Substitutions in a minibinder against MbcA

The target is the mycobacterial cidal antitoxin MbcA from Mycobacterium tuberculosis.

Target sequence: MGVNVLASTVSGAIERLGLTYEEVGDIVDASPRSVARWTAGQVVPQRLNKQRLIELAYVADALAEVLPRDQANVWMFSPNRLLEHRKPADLVRDGEYQRVLALIDAMAEGVFV

Starting binder sequence: GEEEREEAVERMEERLRELEPLVREVVEESPDASIREEAVNLFGIFLLALEAVANGEEDFIEEGRRGYENARRLLERLVRLVRAAR

This is the structural model for those sequences.
Amino acid sequence: MGVNVLASTVSGAIERLGLTYEEVGDIVDASPRSVARWTAGQVVPQRLNKQRLIELAYVADALAEVLPRDQANVWMFSPNRLLEHRKPADLVRDGEYQRVLALIDAMAEGVFV
Amino acid sequence: GEEEREEAVERMEERLRELEPLVREVVEESPDASIREEAVNLFGIFLLALEAVANGEEDFIEEGRRGYENARRLLERLVRLVRAAR
Repeated sequence: MGVNVLASTVSGAIERLGLTYEEVGDIVDASPRSVARWTAGQVVPQRLNKQRLIELAYVADALAEVLPRDQANVWMFSPNRLLEHRKPADLVRDGEYQRVLALIDAMAEGVFV
Repeated sequence: GEEEREEAVERMEERLRELEPLVREVVEESPDASIREEAVNLFGIFLLALEAVANGEEDFIEEGRRGYENARRLLERLVRLVRAAR
């Protein structure tokens, strides 16, 4: 059915950021039921959902390196002054994940802006 | 087109081979299961993009290029952490 890598990727992002299926769905523009089916390996996501999942997975992996899980969750859903007071989750939803990664990279290198 | 896709797949396969030793170093040298899992996950995320391009989803060609850059940068950071802990 779906690929094992996809299911593992979705589950990993959920675990690393403490996300609910609803929160993942909001970021990748899918219902919580679709997210559950992806994590179970039952359905392969459509192209746009897969693209956003890949992007979210990179953000989740990068963020887990610099913040504990609970802090990472808060960070993802809090307006950030360095992102024009937008939430990092909203930037990922809108396809601007590379800006989120750049900020995380700065945090990882000890440049707290 | 088909020529662009085939070239992209070949390039991504080369990139996958470049990531492999970074993943291996982290997996073999880190005592921290979370760090080892992170390295394996980065490899898997890139593989997902490669599979998409190989299956005809040409929209993922740009995603694969950016994905390699993301994966390499993050893995190199993990390698640095592992080496610093020695």

All structures and binding effects here are computed rather than measured, so they may be mistaken.

The first candidate changes binder Asn70 to Val and ranks far worse than the starting design. In helix 3, Asn70 lies against target Tyr58 and Leu101 and hydrogen bonds to target Tyr97. With valine, no reliable complex is predicted. Its branched, nonpolar side chain cannot make that hydrogen bond, which may explain the loss. The starting design remains the parent, meaning the best design so far, on which the next candidate is built.

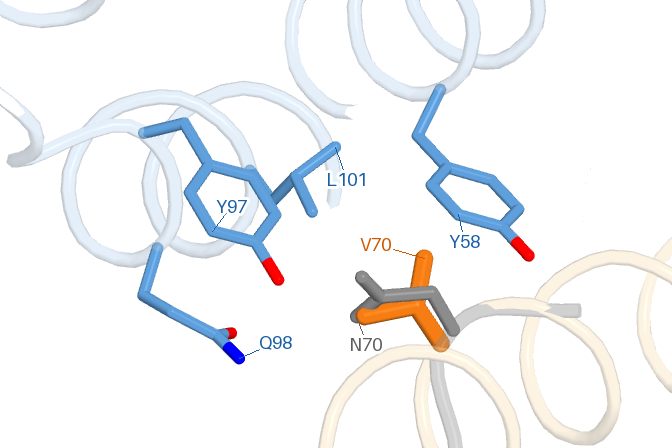
Binder Asn70 to Val near target Tyr58, Tyr97 and Leu101, with the old side chain in gray, the new one in orange and target residues in blue. Only one of the repeated predictions is pictured each time, with dashes for its possible hydrogen bonds; the discussion ignores those that don't recur across predictions.

Changing binder Leu48 to Phe reduces predicted binding. The leucine, in helix 2, rests on a hydrophobic patch formed by target Val5, Leu6 and Ile54, whereas the variant cannot be placed with confidence. Phenylalanine is also hydrophobic, so size or shape is the likely problem.

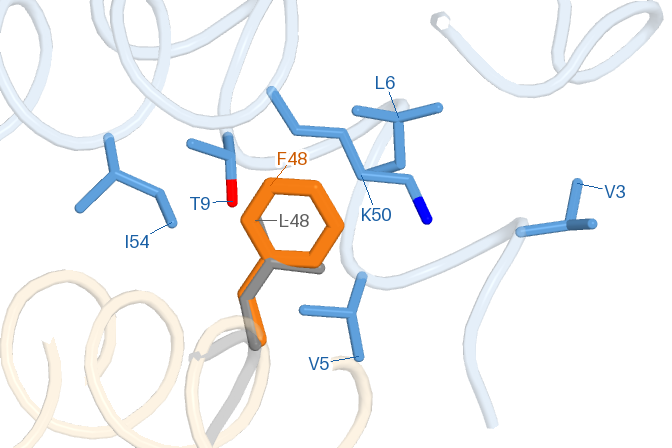
Binder Leu48 to Phe near target Val5, Leu6, Thr9 and Ile54.

The substitution of binder Glu38 to Ser is predicted to be beneficial. This helix 2 glutamate touches target Asp61 and holds its negative charge close to both that residue and target Glu65. Serine is uncharged and hydrogen bonds to Asp61, probably replacing repulsion with a favorable contact. This candidate becomes the parent.

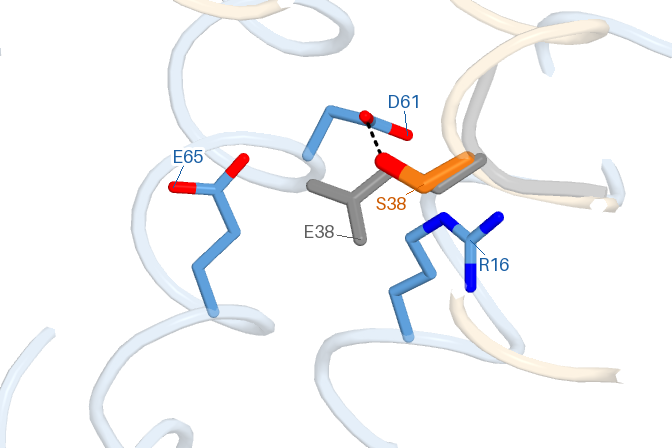
Binder Glu38 to Ser with target Arg16, Asp61 and Glu65.

On the new parent, binder Leu48 to Gln is strongly disfavored by the calculation. Leucine here contacts target Val5, Leu6, Thr9 and Ile54, and glutamine yields no dependable binding mode. A polar amide is presumably costly to bury against this mostly nonpolar surface.

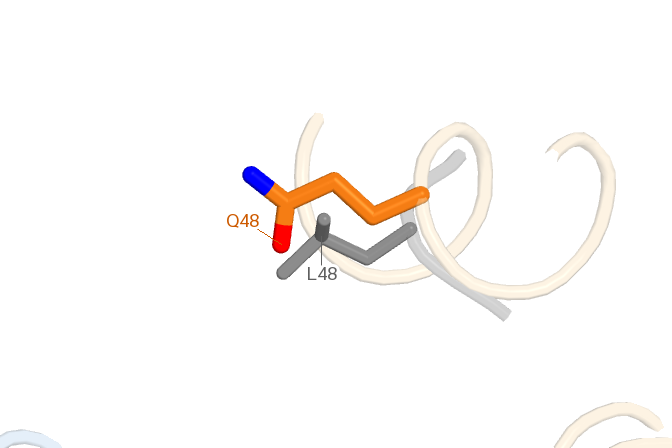
Binder Leu48 to Gln, with the parent superimposed on the new pose and no target residue near enough to be drawn.

With binder Ala71 to Val, predicted binding is sharply reduced. The small helix 3 alanine sits against target Tyr58, and the valine variant has no convincing placement. There may be too little room beside the ring for a branched side chain, and valine is also a poorer helix former.

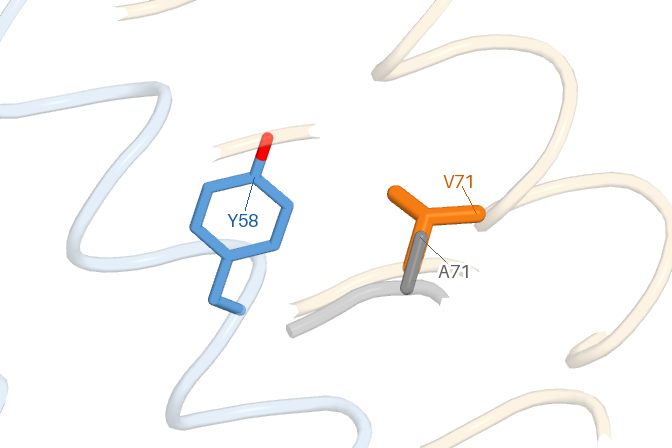
Binder Ala71 to Val beside target Tyr58.

The candidate carrying binder Arg66 to Tyr ranks worse than the parent. From helix 3, arginine only brushes target Gln51, Glu55, Tyr97 and Gln98, while tyrosine settles against Gln98. Hydrogen bonds to target Arg16 and Tyr58 appear elsewhere, but binder Leu48 loses target Val5, and binder Asp59 loses its contact and salt bridge with target Arg47. Those losses may outweigh the gains.

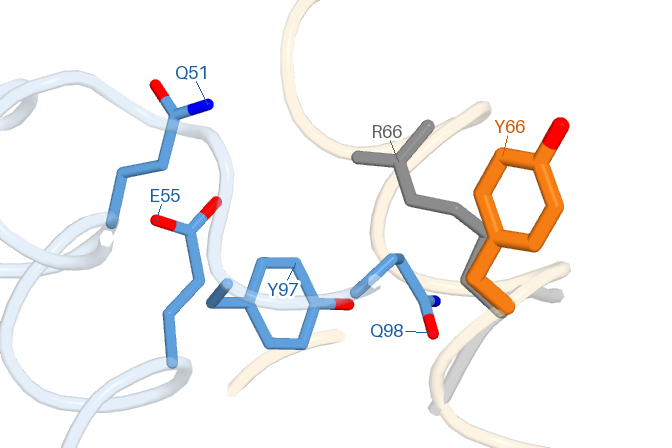
Binder Arg66 to Tyr among target Gln51, Glu55, Tyr97 and Gln98.

Changing binder Ile45 to Tyr is predicted to be about neutral. The helix 2 isoleucine covers target Ile54, Ala57 and Tyr58. Tyrosine keeps the latter two, reaches target Thr9 and hydrogen bonds to target Asp61. Other contacts shift both ways: binder Ser38 gains a hydrogen bond to target Arg16, for example, while binder Phe60 leaves target Ile54. The changes seem to cancel, and the parent keeps isoleucine.

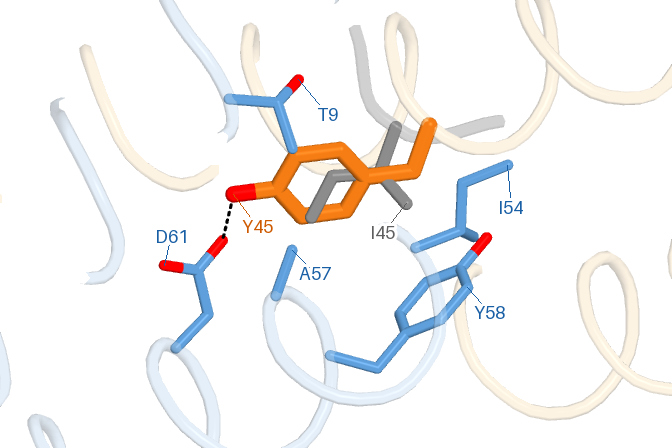
Binder Ile45 to Tyr with target Thr9, Ile54, Ala57, Tyr58 and Asp61.

Binder Glu63 to Tyr is predicted to be strongly deleterious. This helix 3 glutamate lies against target Ile54 and Glu55, despite sharing the latter's charge. Tyrosine removes the like-charge pairing, yet no trustworthy complex emerges. The contacts do not explain a loss this large.

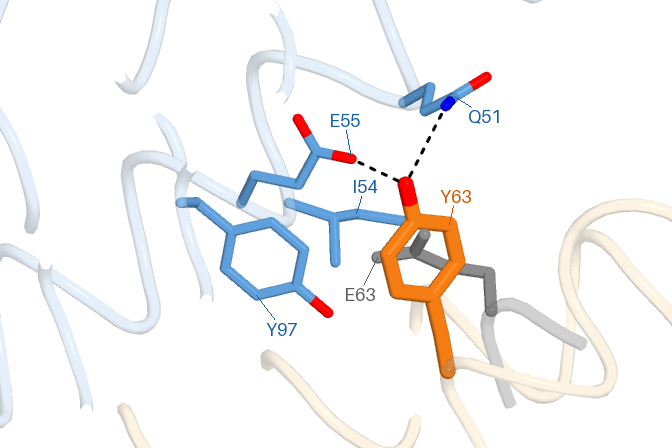
Binder Glu63 to Tyr near target Gln51, Ile54, Glu55 and Tyr97.

A candidate with binder Ala49 to Phe is predicted to bind more weakly. Alanine, in helix 2, only grazes target Ile54, whereas phenylalanine presses on target Ile54 and Tyr58. Despite some gains elsewhere, binder Phe60 and Glu63 both lose target Ile54, and Phe60 also loses target Lys50. The new ring seems to displace existing packing.

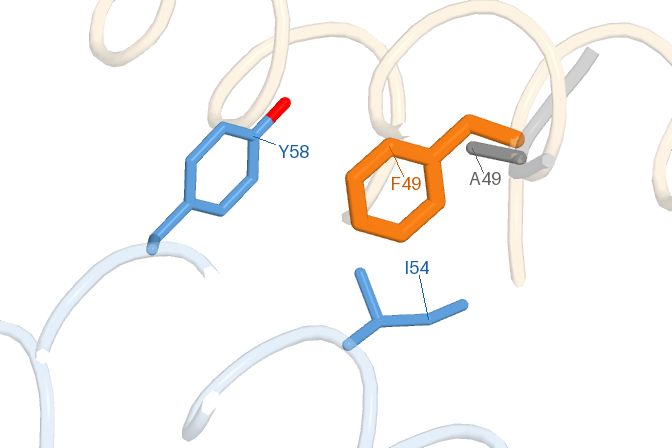
Binder Ala49 to Phe beside target Ile54 and Tyr58.

The substitution of binder Glu63 to Phe is disfavored by the calculation. The ring keeps glutamate's contacts with target Ile54 and Glu55 and adds target Gln51. New hydrogen bonds form elsewhere, but binder Leu48 comes away from target Thr9 and Ile54, and binder Asp59 no longer rests against target Arg47. As with tyrosine, an aromatic ring may fit this position less well than glutamate.

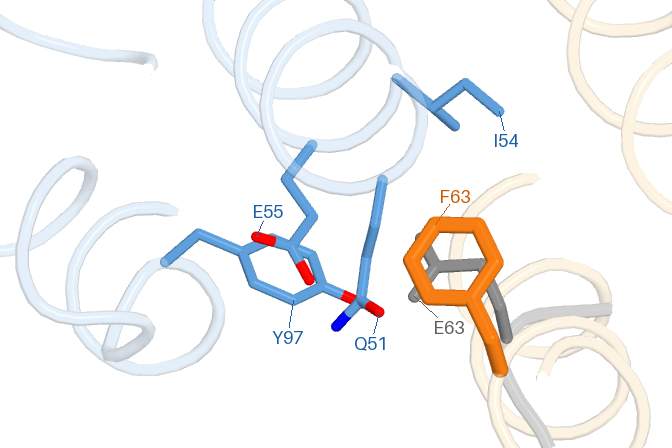
Binder Glu63 to Phe with target Gln51, Ile54, Glu55 and Tyr97.

For binder Asp59 to Tyr, predicted binding is reduced. Both side chains touch target Arg47 from helix 3, but only aspartate forms a salt bridge with it. The bridge between binder Arg80 and target Glu109 also disappears. New contacts with target Arg16, Tyr58 and Tyr97 apparently do not make up for the lost charge pairing.

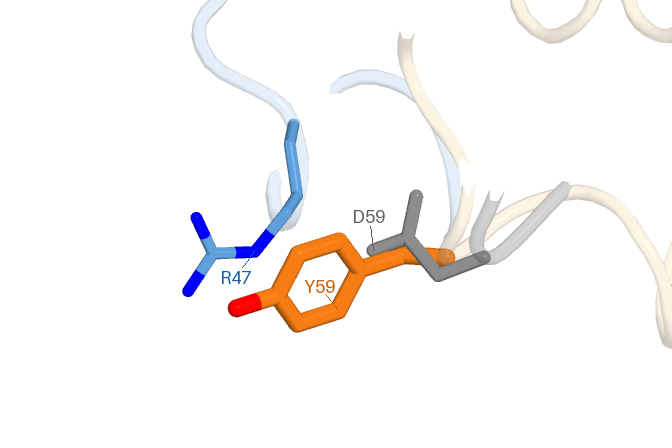
Binder Asp59 to Tyr beside target Arg47.

The candidate with binder Ile45 to Trp ranks far worse. Isoleucine's fit against target Ile54, Ala57 and Tyr58 gives way to an uncertain complex. Since tyrosine is tolerated here, the larger fused rings of tryptophan probably exceed the available space.

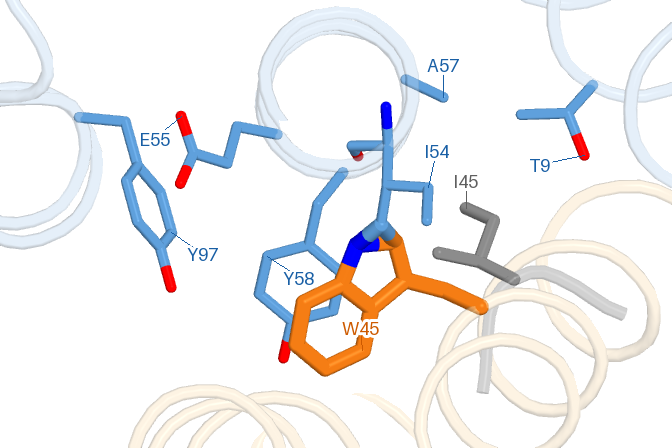
Binder Ile45 to Trp near target Thr9, Ile54, Ala57 and Tyr58.

Changing binder Leu48 to Tyr greatly reduces predicted binding. No reliable arrangement replaces leucine's packing with target Val5, Leu6, Thr9 and Ile54. Together with the phenylalanine and glutamine results, this suggests that the patch prefers a nonpolar side chain of moderate size.

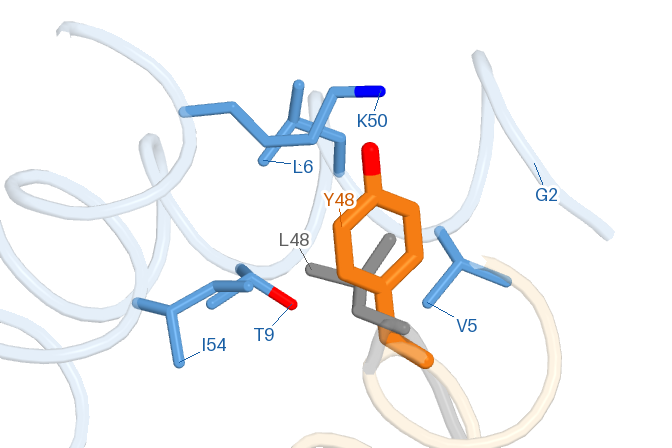
Binder Leu48 to Tyr among target Val5, Leu6, Thr9 and Ile54.

With binder Phe60 to Thr, the design is predicted to bind much more weakly. The helix 3 phenylalanine spans target Arg47, Lys50, Gln51 and Ile54, and without it the binder's position is uncertain. Long polar side chains offer carbon-rich stems for a ring to lie on, and threonine is probably too short to cover them.

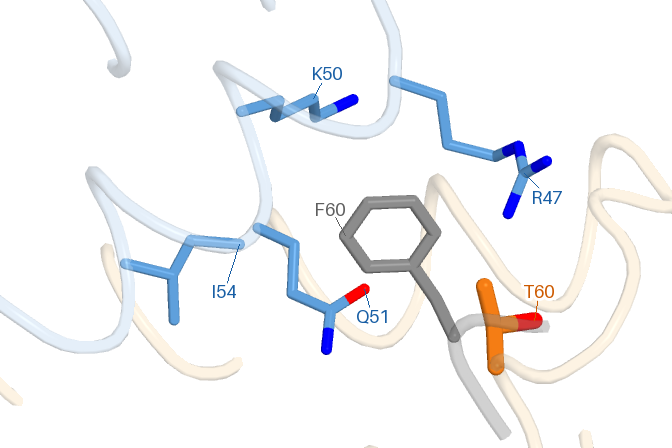
Binder Phe60 to Thr with target Arg47, Lys50, Gln51 and Ile54.

Binder Glu63 to Ser is strongly disfavored by the calculation. Glutamate contacts target Ile54 and Glu55, while serine gives no well-defined complex. Small and aromatic replacements alike rank lower, so glutamate's length and helix-forming tendency may matter more than the nearby like charge.

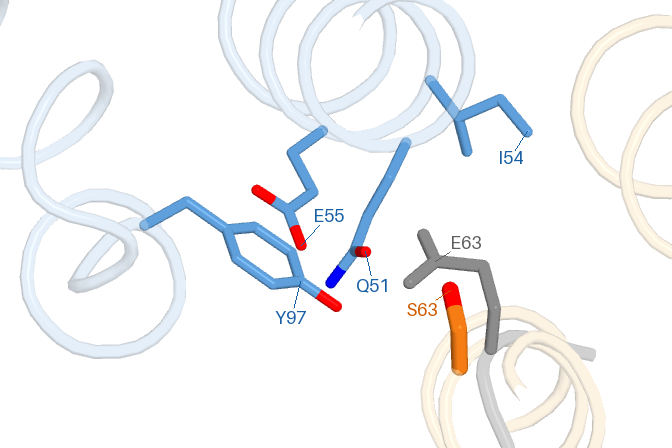
Binder Glu63 to Ser near target Gln51, Ile54, Glu55 and Tyr97.

Changing binder Leu81 to Lys greatly improves predicted binding. Near the end of helix 3, leucine makes no consistent contact with the target. Lysine lies against target Glu65 and forms a salt bridge with it. The gain likely comes from adding a positive charge where binder Arg73, Arg77 and Arg80 already face an acidic surface. This candidate, which retains Ser38, becomes the parent.

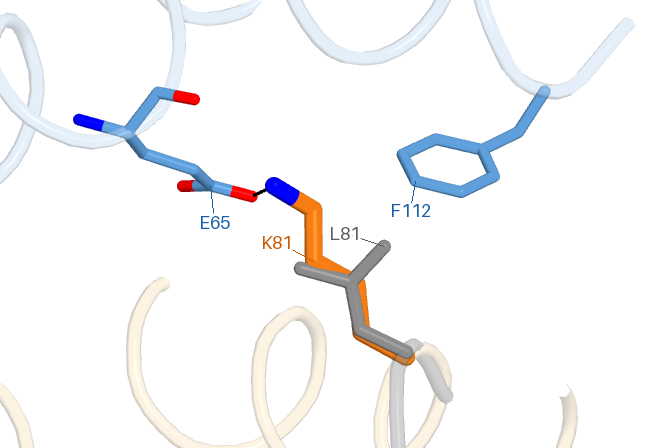
Binder Leu81 to Lys with target Glu65 and Phe112.

The candidate with binder Phe46 to Tyr is predicted to bind more tightly than that parent. The helix 2 phenylalanine makes only glancing contact with target Tyr58, while the tyrosine is linked to it by a hydrogen bond involving the backbone. That bond may help, though the contacts leave the role of the added hydroxyl unclear. The substitution is kept.

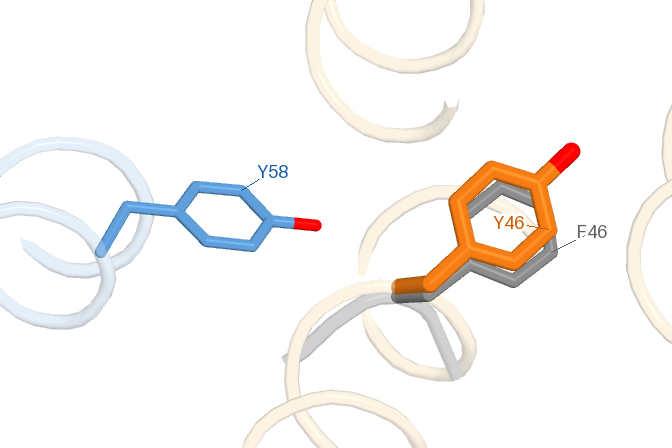
Binder Phe46 to Tyr beside target Tyr58.

The best design overall combines Glu38 to Ser, Phe46 to Tyr and Leu81 to Lys, and it ranks far better than the start.

Final binder sequence: GEEEREEAVERMEERLRELEPLVREVVEESPDASIRESAVNLFGIYLLALEAVANGEEDFIEEGRRGYENARRLLERLVRKVRAAR

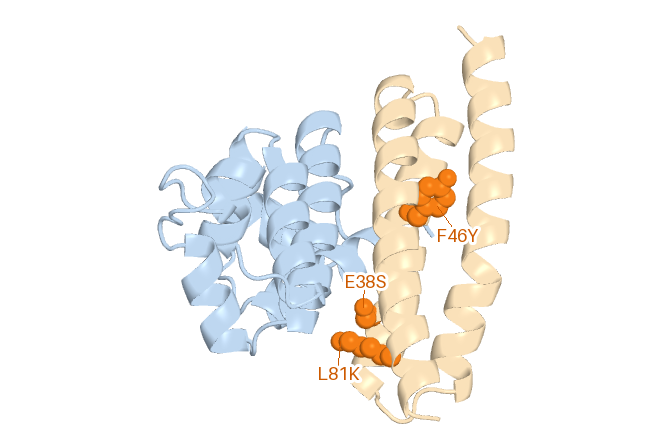
The whole final complex, with the target in pale blue, the binder in pale orange and the substituted side chains Ser38, Tyr46 and Lys81 as orange spheres.

The predictions favor a binder whose helices 2 and 3 fit closely around target Ile54 and Tyr58. On the binder, that means leucine at 48, isoleucine or tyrosine at 45, a broad ring such as phenylalanine at 60, and small alanines at 49 and 71. Binder Asn70 and Tyr46 are also preferred, with modelled hydrogen bonds to target Tyr97 and Tyr58, respectively.

Around this core, the calculation favors matching the target's charges. Binder Asp59 pairs with target Arg47, uncharged binder Ser38 suits target Asp61, and binder Arg73, Arg77, Arg80 and Lys81 meet the acidic surface of target Glu65, Asp105 and Glu109. It disfavors tryptophan at binder position 45, glutamine at 48, valine at 70 or 71, and the aromatic replacements tried at 48, 49, 59, 63 and 66. Shortening binder Phe60 or Glu63 is also predicted to be costly, and Glu63 ranks above every replacement tried even though it sits beside a like charge.